Student: The target is uracil-DNA glycosylase from Streptococcus agalactiae serotype III.

Target sequence: MKHSSWHDLIKRELPNHYYNKINTFMDAVYESGIVYPPRDKVFNAIQITPLENVKVVIIGQDPYHGPQQAQGLSFSVPDNLPAPPSLQNILKELAEDIGSRSHHDLTSWAQQGVLLLNACLTVPEHQANGHAGLIWEPFTDAVIKVVNQKETPVVFILWGGYARKKKSLIDNPIHHIIESPHPSPLSAYRGFFGSRPFSRTNHFLEEEGINEIDWLN

Starting nanobody: QVQLVESGGGLVQPGGSLRLSCAASGFTFSDYNMNWVRQPPGKGLEWVSGISPDSKIIVYADSVEGRFTIIRDNDKKMVYLQMTSLKTEDTAVYYCAKDLEPDDGSDPGNLDHEGQGTQVTVSS

Backbone model:
Amino acid sequence: MKHSSWHDLIKRELPNHYYNKINTFMDAVYESGIVYPPRDKVFNAIQITPLENVKVVIIGQDPYHGPQQAQGLSFSVPDNLPAPPSLQNILKELAEDIGSRSHHDLTSWAQQGVLLLNACLTVPEHQANGHAGLIWEPFTDAVIKVVNQKETPVVFILWGGYARKKKSLIDNPIHHIIESPHPSPLSAYRGFFGSRPFSRTNHFLEEEGINEIDWLN
Amino acid sequence: QVQLVESGGGLVQPGGSLRLSCAASGFTFSDYNMNWVRQPPGKGLEWVSGISPDSKIIVYADSVEGRFTIIRDNDKKMVYLQMTSLKTEDTAVYYCAKDLEPDDGSDPGNLDHEGQGTQVTVSS
Repeated sequence: MKHSSWHDLIKRELPNHYYNKINTFMDAVYESGIVYPPRDKVFNAIQITPLENVKVVIIGQDPYHGPQQAQGLSFSVPDNLPAPPSLQNILKELAEDIGSRSHHDLTSWAQQGVLLLNACLTVPEHQANGHAGLIWEPFTDAVIKVVNQKETPVVFILWGGYARKKKSLIDNPIHHIIESPHPSPLSAYRGFFGSRPFSRTNHFLEEEGINEIDWLN
Repeated sequence: QVQLVESGGGLVQPGGSLRLSCAASGFTFSDYNMNWVRQPPGKGLEWVSGISPDSKIIVYADSVEGRFTIIRDNDKKMVYLQMTSLKTEDTAVYYCAKDLEPDDGSDPGNLDHEGQGTQVTVSS
């Protein structure tokens, strides 16, 4: 039920047999080397956040390429690992915007309707962007198009130039777009800090009669 | 072709100093943030420092702040890392890394290295 709504709608936005191409790609790369996230977590973003529950979309680029980091949710790492620098800045802005959150794991955001979607869903160990442009972008663009077709409002949070390139896929006027520079250490001071994306998202959701995200949970 | 060539590593005693260099080619160097990352023995890559195109934004990992200085020279297409007060835990292969988009940040956890790196060994 949850995944059937995603599956058929995404398939309609893809070329024929594209799921077979994805499965063939995954068989090859997971057999030949160390790839992240673990294969059973590749689709975690859409598995944890059913289409009907999506209220917010946050777009990342590709998974963390170090051991144990990537779990299939953009920016998220397990609580027992150090927060990577961009996640540190996300949590720092959250603290200034709403309040402090100690968890590095963002699964509770996904459970509340935050789609934490990377544009590329796999990465070879220690080879950042090693799978970029190979197979994933048509699929993750299709995910964005499916969310754009929803008849309920969604907030799209677009951090940095690569996420802002997806703006052309978000043309349904019912949705709201929040843009800023990326939370990375070098760009956060150019306008990510002070952008207050968390409270601005909740303000829009409240205006639309949609339950807010508890960003501190 | 993006090329980043690191040099200047070596063996040094604790408390010592080294200056690493990175020569860049194959892209418009002055448009990109530049970073240093390192790989300690038996560990994954960790981010060390970054510098904006105009050098107005400079950031360091907590473990190196106050001891390391990142510098860039856009005319020569060079990035440097001046390291002082070196500790045994600074032992690593050091790489420079270009951010993925012009004048826009990348998550340092997603940065890749292009070159072979330069070995820094801090031991008595």

All structures and binding effects discussed here are computed predictions, not experimental measurements.

What does G109S+D112V do to the nanobody?

Tutor: It is predicted to improve binding and becomes the reference, the design that further mutations build on. Gly109 only grazes the target, whereas Ser109 rests against target Tyr64 and hydrogen-bonds through its backbone to His65. Val112 gives up the contacts Asp112 has with target Gln127 and Ala128. Nearby, binder Asp107 loses its hydrogen bond to Tyr64, while binder Asn110 gains contact with target Gln61 and a backbone hydrogen bond to Asn129. The loop may sit better, though this pair cannot show which mutation is responsible.

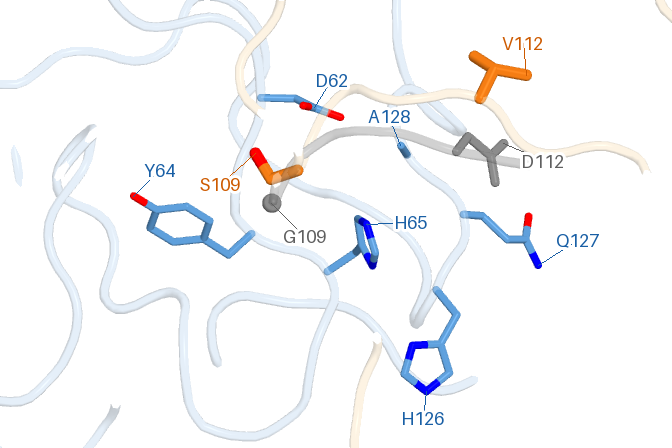
G109S+D112V, with old side chains in gray, new ones in orange, and target residues including Tyr64, His65, Gln127 and Ala128 in blue. Here and below, any dashes link polar atoms that lie close in one sampled model; some don't hold up in repeat predictions, and the text doesn't count them.

Student: How about P108I?

Tutor: It scores below the reference. Isoleucine touches target Pro85 and Pro185 just as proline does, but binder Val59 loses contact with target Leu186. Proline's rigid ring may help hold the loop in shape.

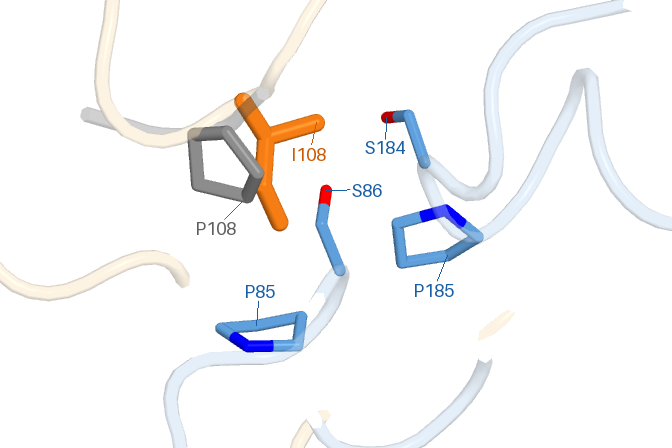
P108I beside target Pro85, Ser86, Ser184 and Pro185.

Student: And D107T+H113P?

Tutor: That pair is predicted to impair binding severely. Asp107 hydrogen-bonds to target Ser86 and lies against His182, while threonine merely brushes target Ser184. Pro113 loses the histidine's faint contact with target His126. The binder also shifts on the target, and its Asn110 lets go of Gln61 and Asn129. Either the lost aspartate or proline's backbone constraint could be the cause.

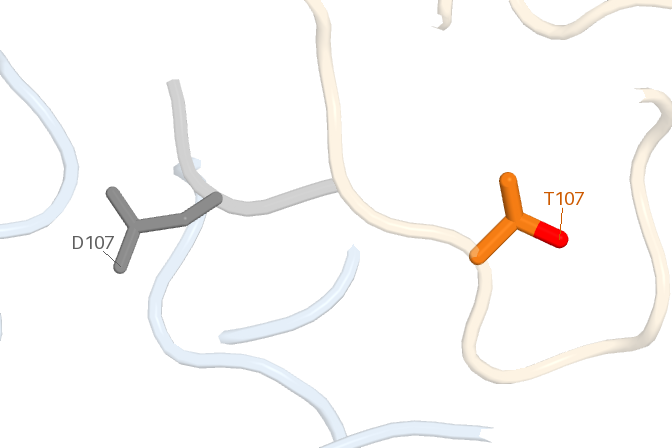
D107T, with the old binder laid onto the new pose.

Student: What happens with N33V?

Tutor: It underperforms in silico. Both side chains contact target Leu186, so the more hydrophobic valine finds no new partner. Binder Asn110 trades its Gln61 and Asn129 contacts for a hydrogen bond to the backbone of target Asp62. Position 33 may prefer a polar group, with target Arg190 nearby.

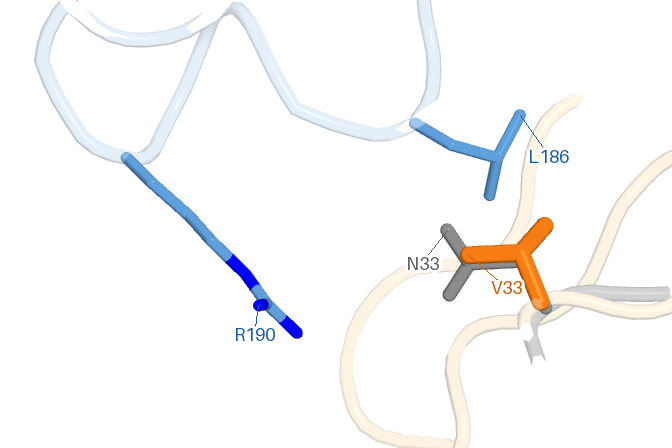
N33V with target Leu186 and Arg190.

Student: What does G105R give?

Tutor: It is expected to hurt a great deal. Glycine sits lightly by target His182, Ser184 and Ser187. Arginine adds backbone hydrogen bonds to the first two and presses against Leu186 and Ser187, but brings a positive charge close to target Arg190. Binder Asn110 again loses Gln61 and Asn129. Repulsion and a disturbed loop probably outweigh the added contacts.

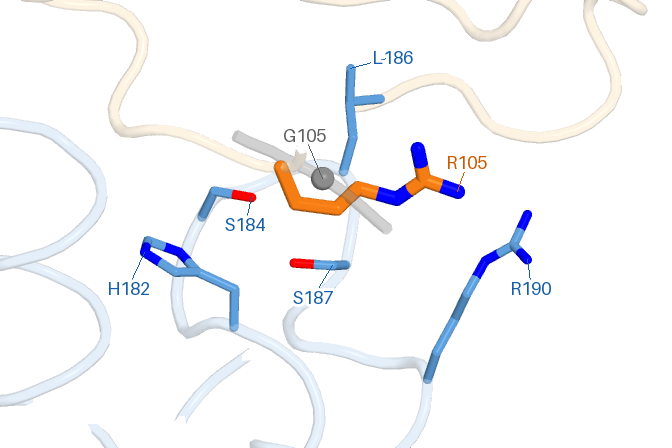
G105R among target His182, Ser184, Leu186, Ser187 and Arg190.

Student: How does S106G+N110D fare?

Tutor: It scores far below the reference. Gly106 gains a backbone hydrogen bond to target Ser184, which serine only skims. However, Asn110's hydrogen bonds to target Asp62 and Asn129 disappear, along with its Gln61 contact, and Asp110 puts a negative charge beside Asp62. That repulsion is the likelier cause, although the mutations are not separated.

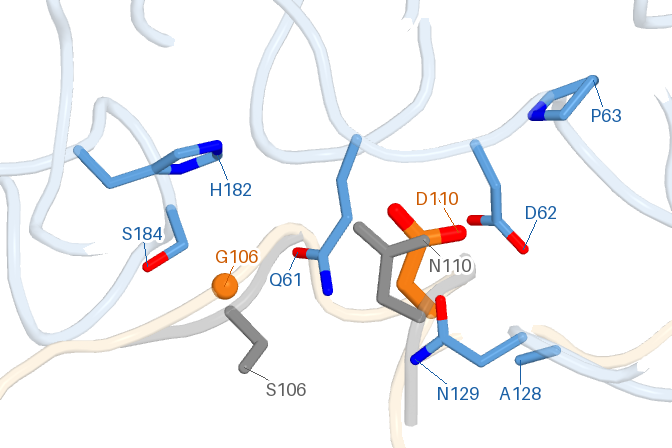
S106G+N110D with target residues including Gln61, Asp62, Asn129 and Ser184.

Student: What about S52D?

Tutor: It is predicted to be tolerated, with no real change, so the reference stays. Ser52 hardly reaches target Leu186, while aspartate forms a salt bridge with Arg190. The cost of stripping water from the charges may cancel their attraction.

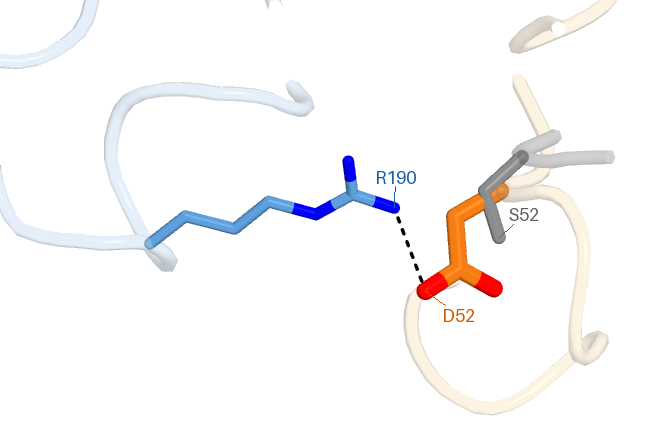
S52D and target Arg190.

Student: And D107N?

Tutor: This mutation is predicted to be damaging. Asparagine keeps the hydrogen bond to target Ser86 but loses contact with His182. Since the two side chains are nearly the same size, the aspartate's charge seems to matter.

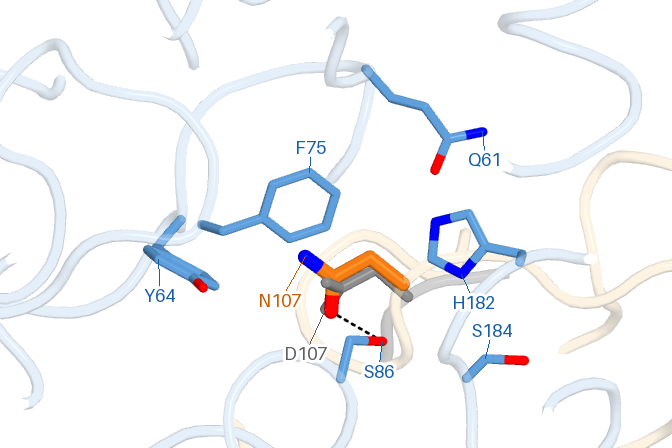
D107N with target residues including Tyr64, Phe75, Ser86 and His182.

Student: How does S52W compare?

Tutor: It scores about level with the reference and is not kept. Unlike serine, tryptophan spreads over target Leu186, Tyr189 and Arg190 and hydrogen-bonds to the Leu186 backbone. Binder Gln39 picks up target His126, while binder Ile57 loses Arg190. The contacts do not explain why so much added surface yields nothing.

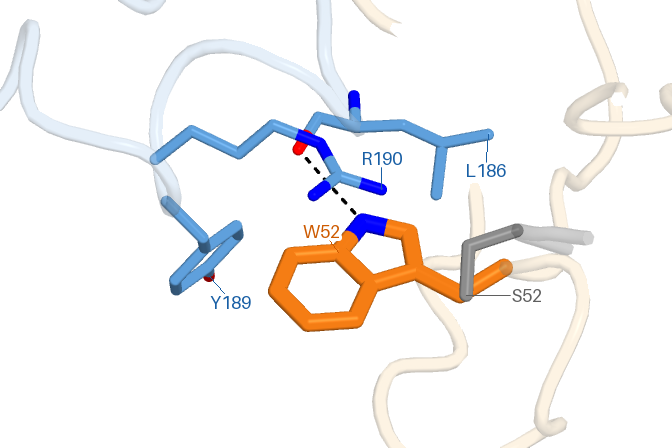
S52W with target Leu186, Tyr189 and Arg190.

Student: What comes of N33D+L100K?

Tutor: It outperforms the reference in silico and replaces it. Asp33 retains the asparagine's contact with target Leu186 and adds a salt bridge to Arg190. Position 100 stays marginal: leucine grazes target Gln61 and Asn129, lysine only Gln61. The salt bridge is a plausible explanation, but no mutant isolates it.

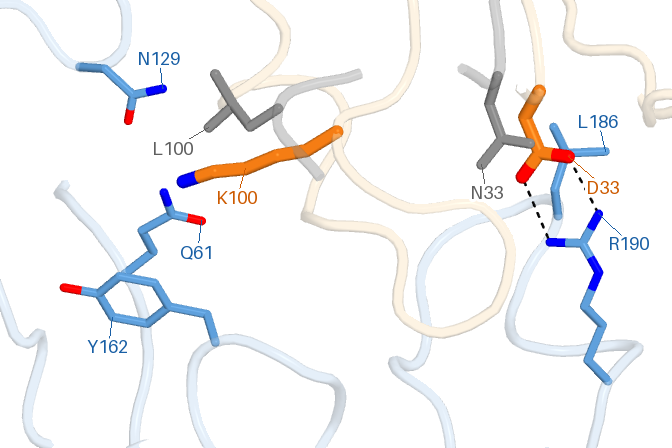
N33D+L100K with target Gln61, Asn129, Tyr162, Leu186 and Arg190.

Student: And K100L+S106T?

Tutor: The pair is predicted to be advantageous and becomes the reference, keeping Asp33 while restoring Leu100. Like lysine, leucine scarcely meets target Gln61. Thr106 retains only the serine's faint contact with target Ser184. The gains lie elsewhere: binder Asp107 settles against target His182, and binder Asn110 adds a hydrogen bond to target Asn129. The branched threonine might steady the loop, though either mutation could contribute.

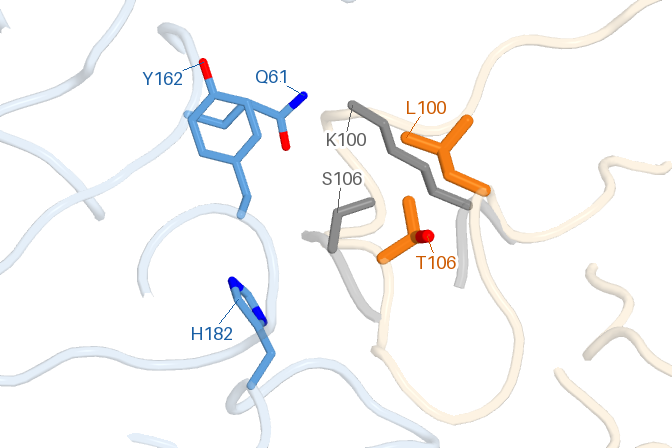
K100L+S106T near target Gln61, Tyr162 and His182.

Student: What is predicted for G105L+D107Q?

Tutor: It underperforms by a wide margin in silico. Leu105 leans on target Ser187, which glycine only brushes. Gln107 stays against target His182 but lacks the aspartate's hydrogen bond to Ser86. Binder Ser109 also comes off Tyr64, and binder Asn110 loses Gln61 and its backbone bond to Asn129. The larger side chains may unseat the neighboring stretch of loop.

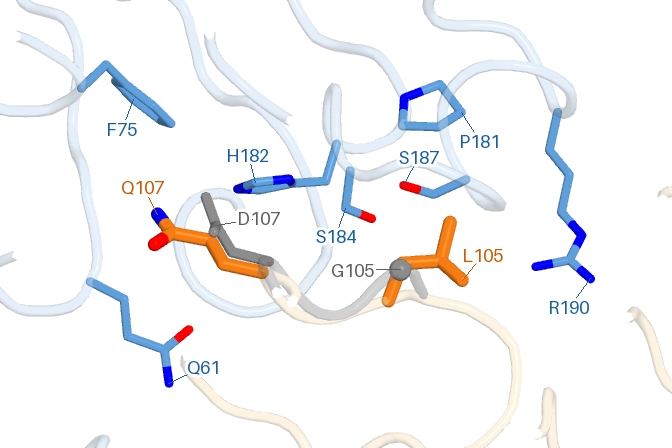
G105L+D107Q with target residues including Phe75, His182, Ser184 and Ser187.

Student: How about S52G?

Tutor: Predicted binding is essentially unchanged, and the reference keeps serine. Both residues sit at the fringe of target Leu186 and Arg190, and binder Ile57 gains contact with Arg190. The serine hydroxyl appears dispensable.

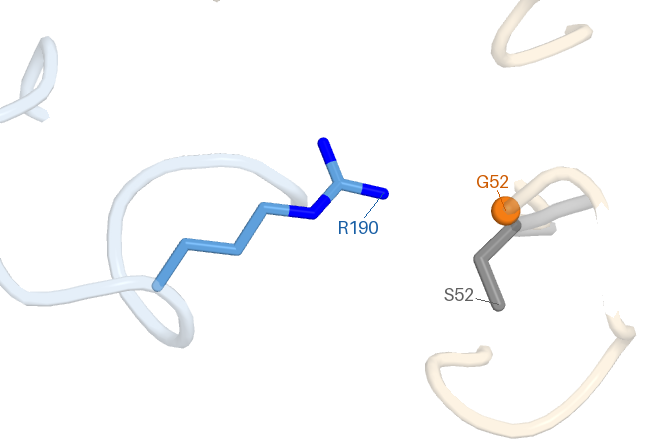
S52G beside target Arg190.

Student: What does S52D+S109G do?

Tutor: It is expected to hurt. Here Asp52, like serine, only skirts target Leu186 and Arg190, forming no salt bridge. Gly109 keeps the backbone hydrogen bond to target His65 but loses the packing against Tyr64, and binder Asn110 drops a hydrogen bond to Asn129. Because S52D alone is neutral on an earlier reference, suspicion falls on S109G.

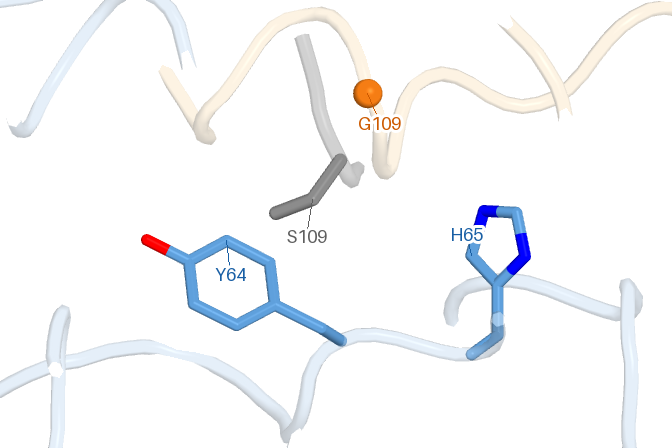
S109G with target Tyr64 and His65.

Student: And S109K?

Tutor: It is predicted to improve binding and is carried forward as the reference. Lysine preserves the serine's contacts with target Tyr64 and His65, lies along Pro63, and reaches Asp62, forming a salt bridge and a hydrogen bond to its backbone. A long hydrocarbon stem with a positive tip seems well matched to these rings and the acid beside them.

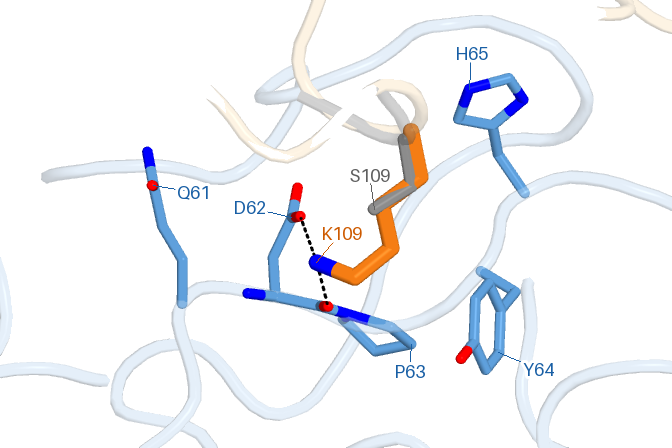
S109K with target Gln61, Asp62, Pro63, Tyr64 and His65.

Student: How does D107E fare?

Tutor: It scores below the reference. Glutamate keeps the charge and the contact with target His182, and reaches Phe75, but loses the hydrogen bond to Ser86. Binder Asp104 gains contacts with target Gly161 and Tyr162, while binder Asn110 loses its backbone bond to Asn129. Taken with D107N, this suggests that both length and charge matter.

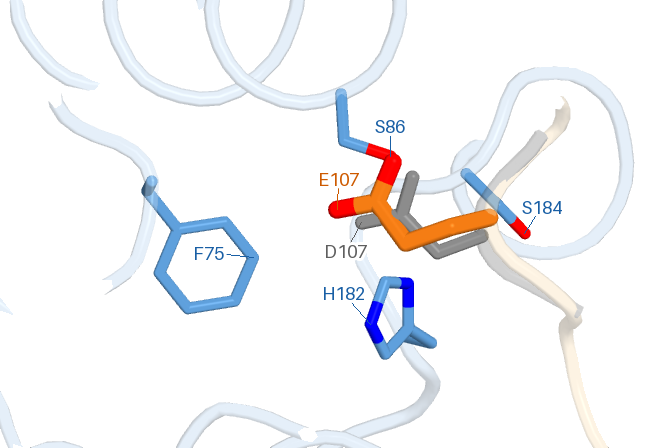
D107E among target Phe75, Ser86, His182 and Ser184.

Student: What about S52A+K109G?

Tutor: That mutant is predicted to be highly damaging. Alanine, like serine, hardly engages target Leu186 and Arg190. Gly109 holds only the backbone bond to target His65, giving up Asp62, Pro63 and Tyr64. New packing of binder Asp104 against target Gly160 and Gly161 does not compensate. Given how tolerant position 52 is, losing the lysine is the probable cause.

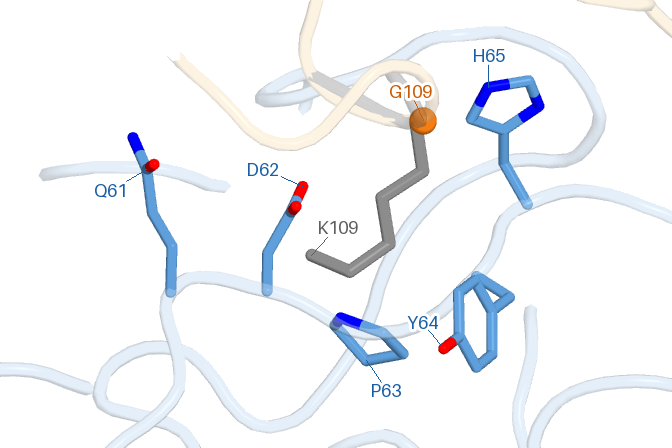
K109G with target Gln61, Asp62, Pro63, Tyr64 and His65.

Student: Which design comes out best overall?

Tutor: The one carrying N33D+S106T+G109K+D112V relative to the start. It far outperforms the starting nanobody in silico, and its interface is predicted with confidence.

Final sequence: QVQLVESGGGLVQPGGSLRLSCAASGFTFSDYDMNWVRQPPGKGLEWVSGISPDSKIIVYADSVEGRFTIIRDNDKKMVYLQMTSLKTEDTAVYYCAKDLEPDDGTDPKNLVHEGQGTQVTVSS

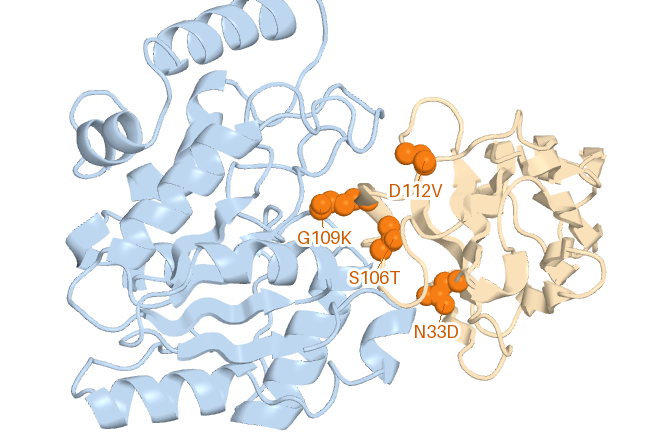
The whole final complex, with the target in pale blue, the binder in pale orange, and side chains that differ from the start as orange spheres.

Student: So what does this target want from a binder?

Tutor: The predictions favor a closely fitted loop at binder positions 107 to 110. That means a short acid, Asp107, for target Ser86 and His182, followed by a rigid Pro108 against target Pro85 and Pro185. Next come a long, positive Lys109 running past target Tyr64 and Pro63 to Asp62, and a neutral amide, Asn110, hydrogen-bonding to target Asp62 and Asn129.

Alongside, binder Trp47, Ile57 and Val59 cover the hydrophobic patch of target Pro85, Pro185, Leu186 and Tyr189, and binder Asp104 bonds to the backbone of target Gly161, although no mutant probes these positions. Binder Asp33 facing target Arg190 also appears favorable, but like Thr106 and Val112 it arrives as half of a pair.

The predictions argue against placing like charges near target Asp62 or Arg190. On the binder, they disfavor bulk in place of Gly105, replacing Asp107 or Pro108, valine at 33 and glycine at 109. Position 52 accepts small, acidic or aromatic residues with little predicted effect, so extra contacts alone are no reason to expect tighter binding.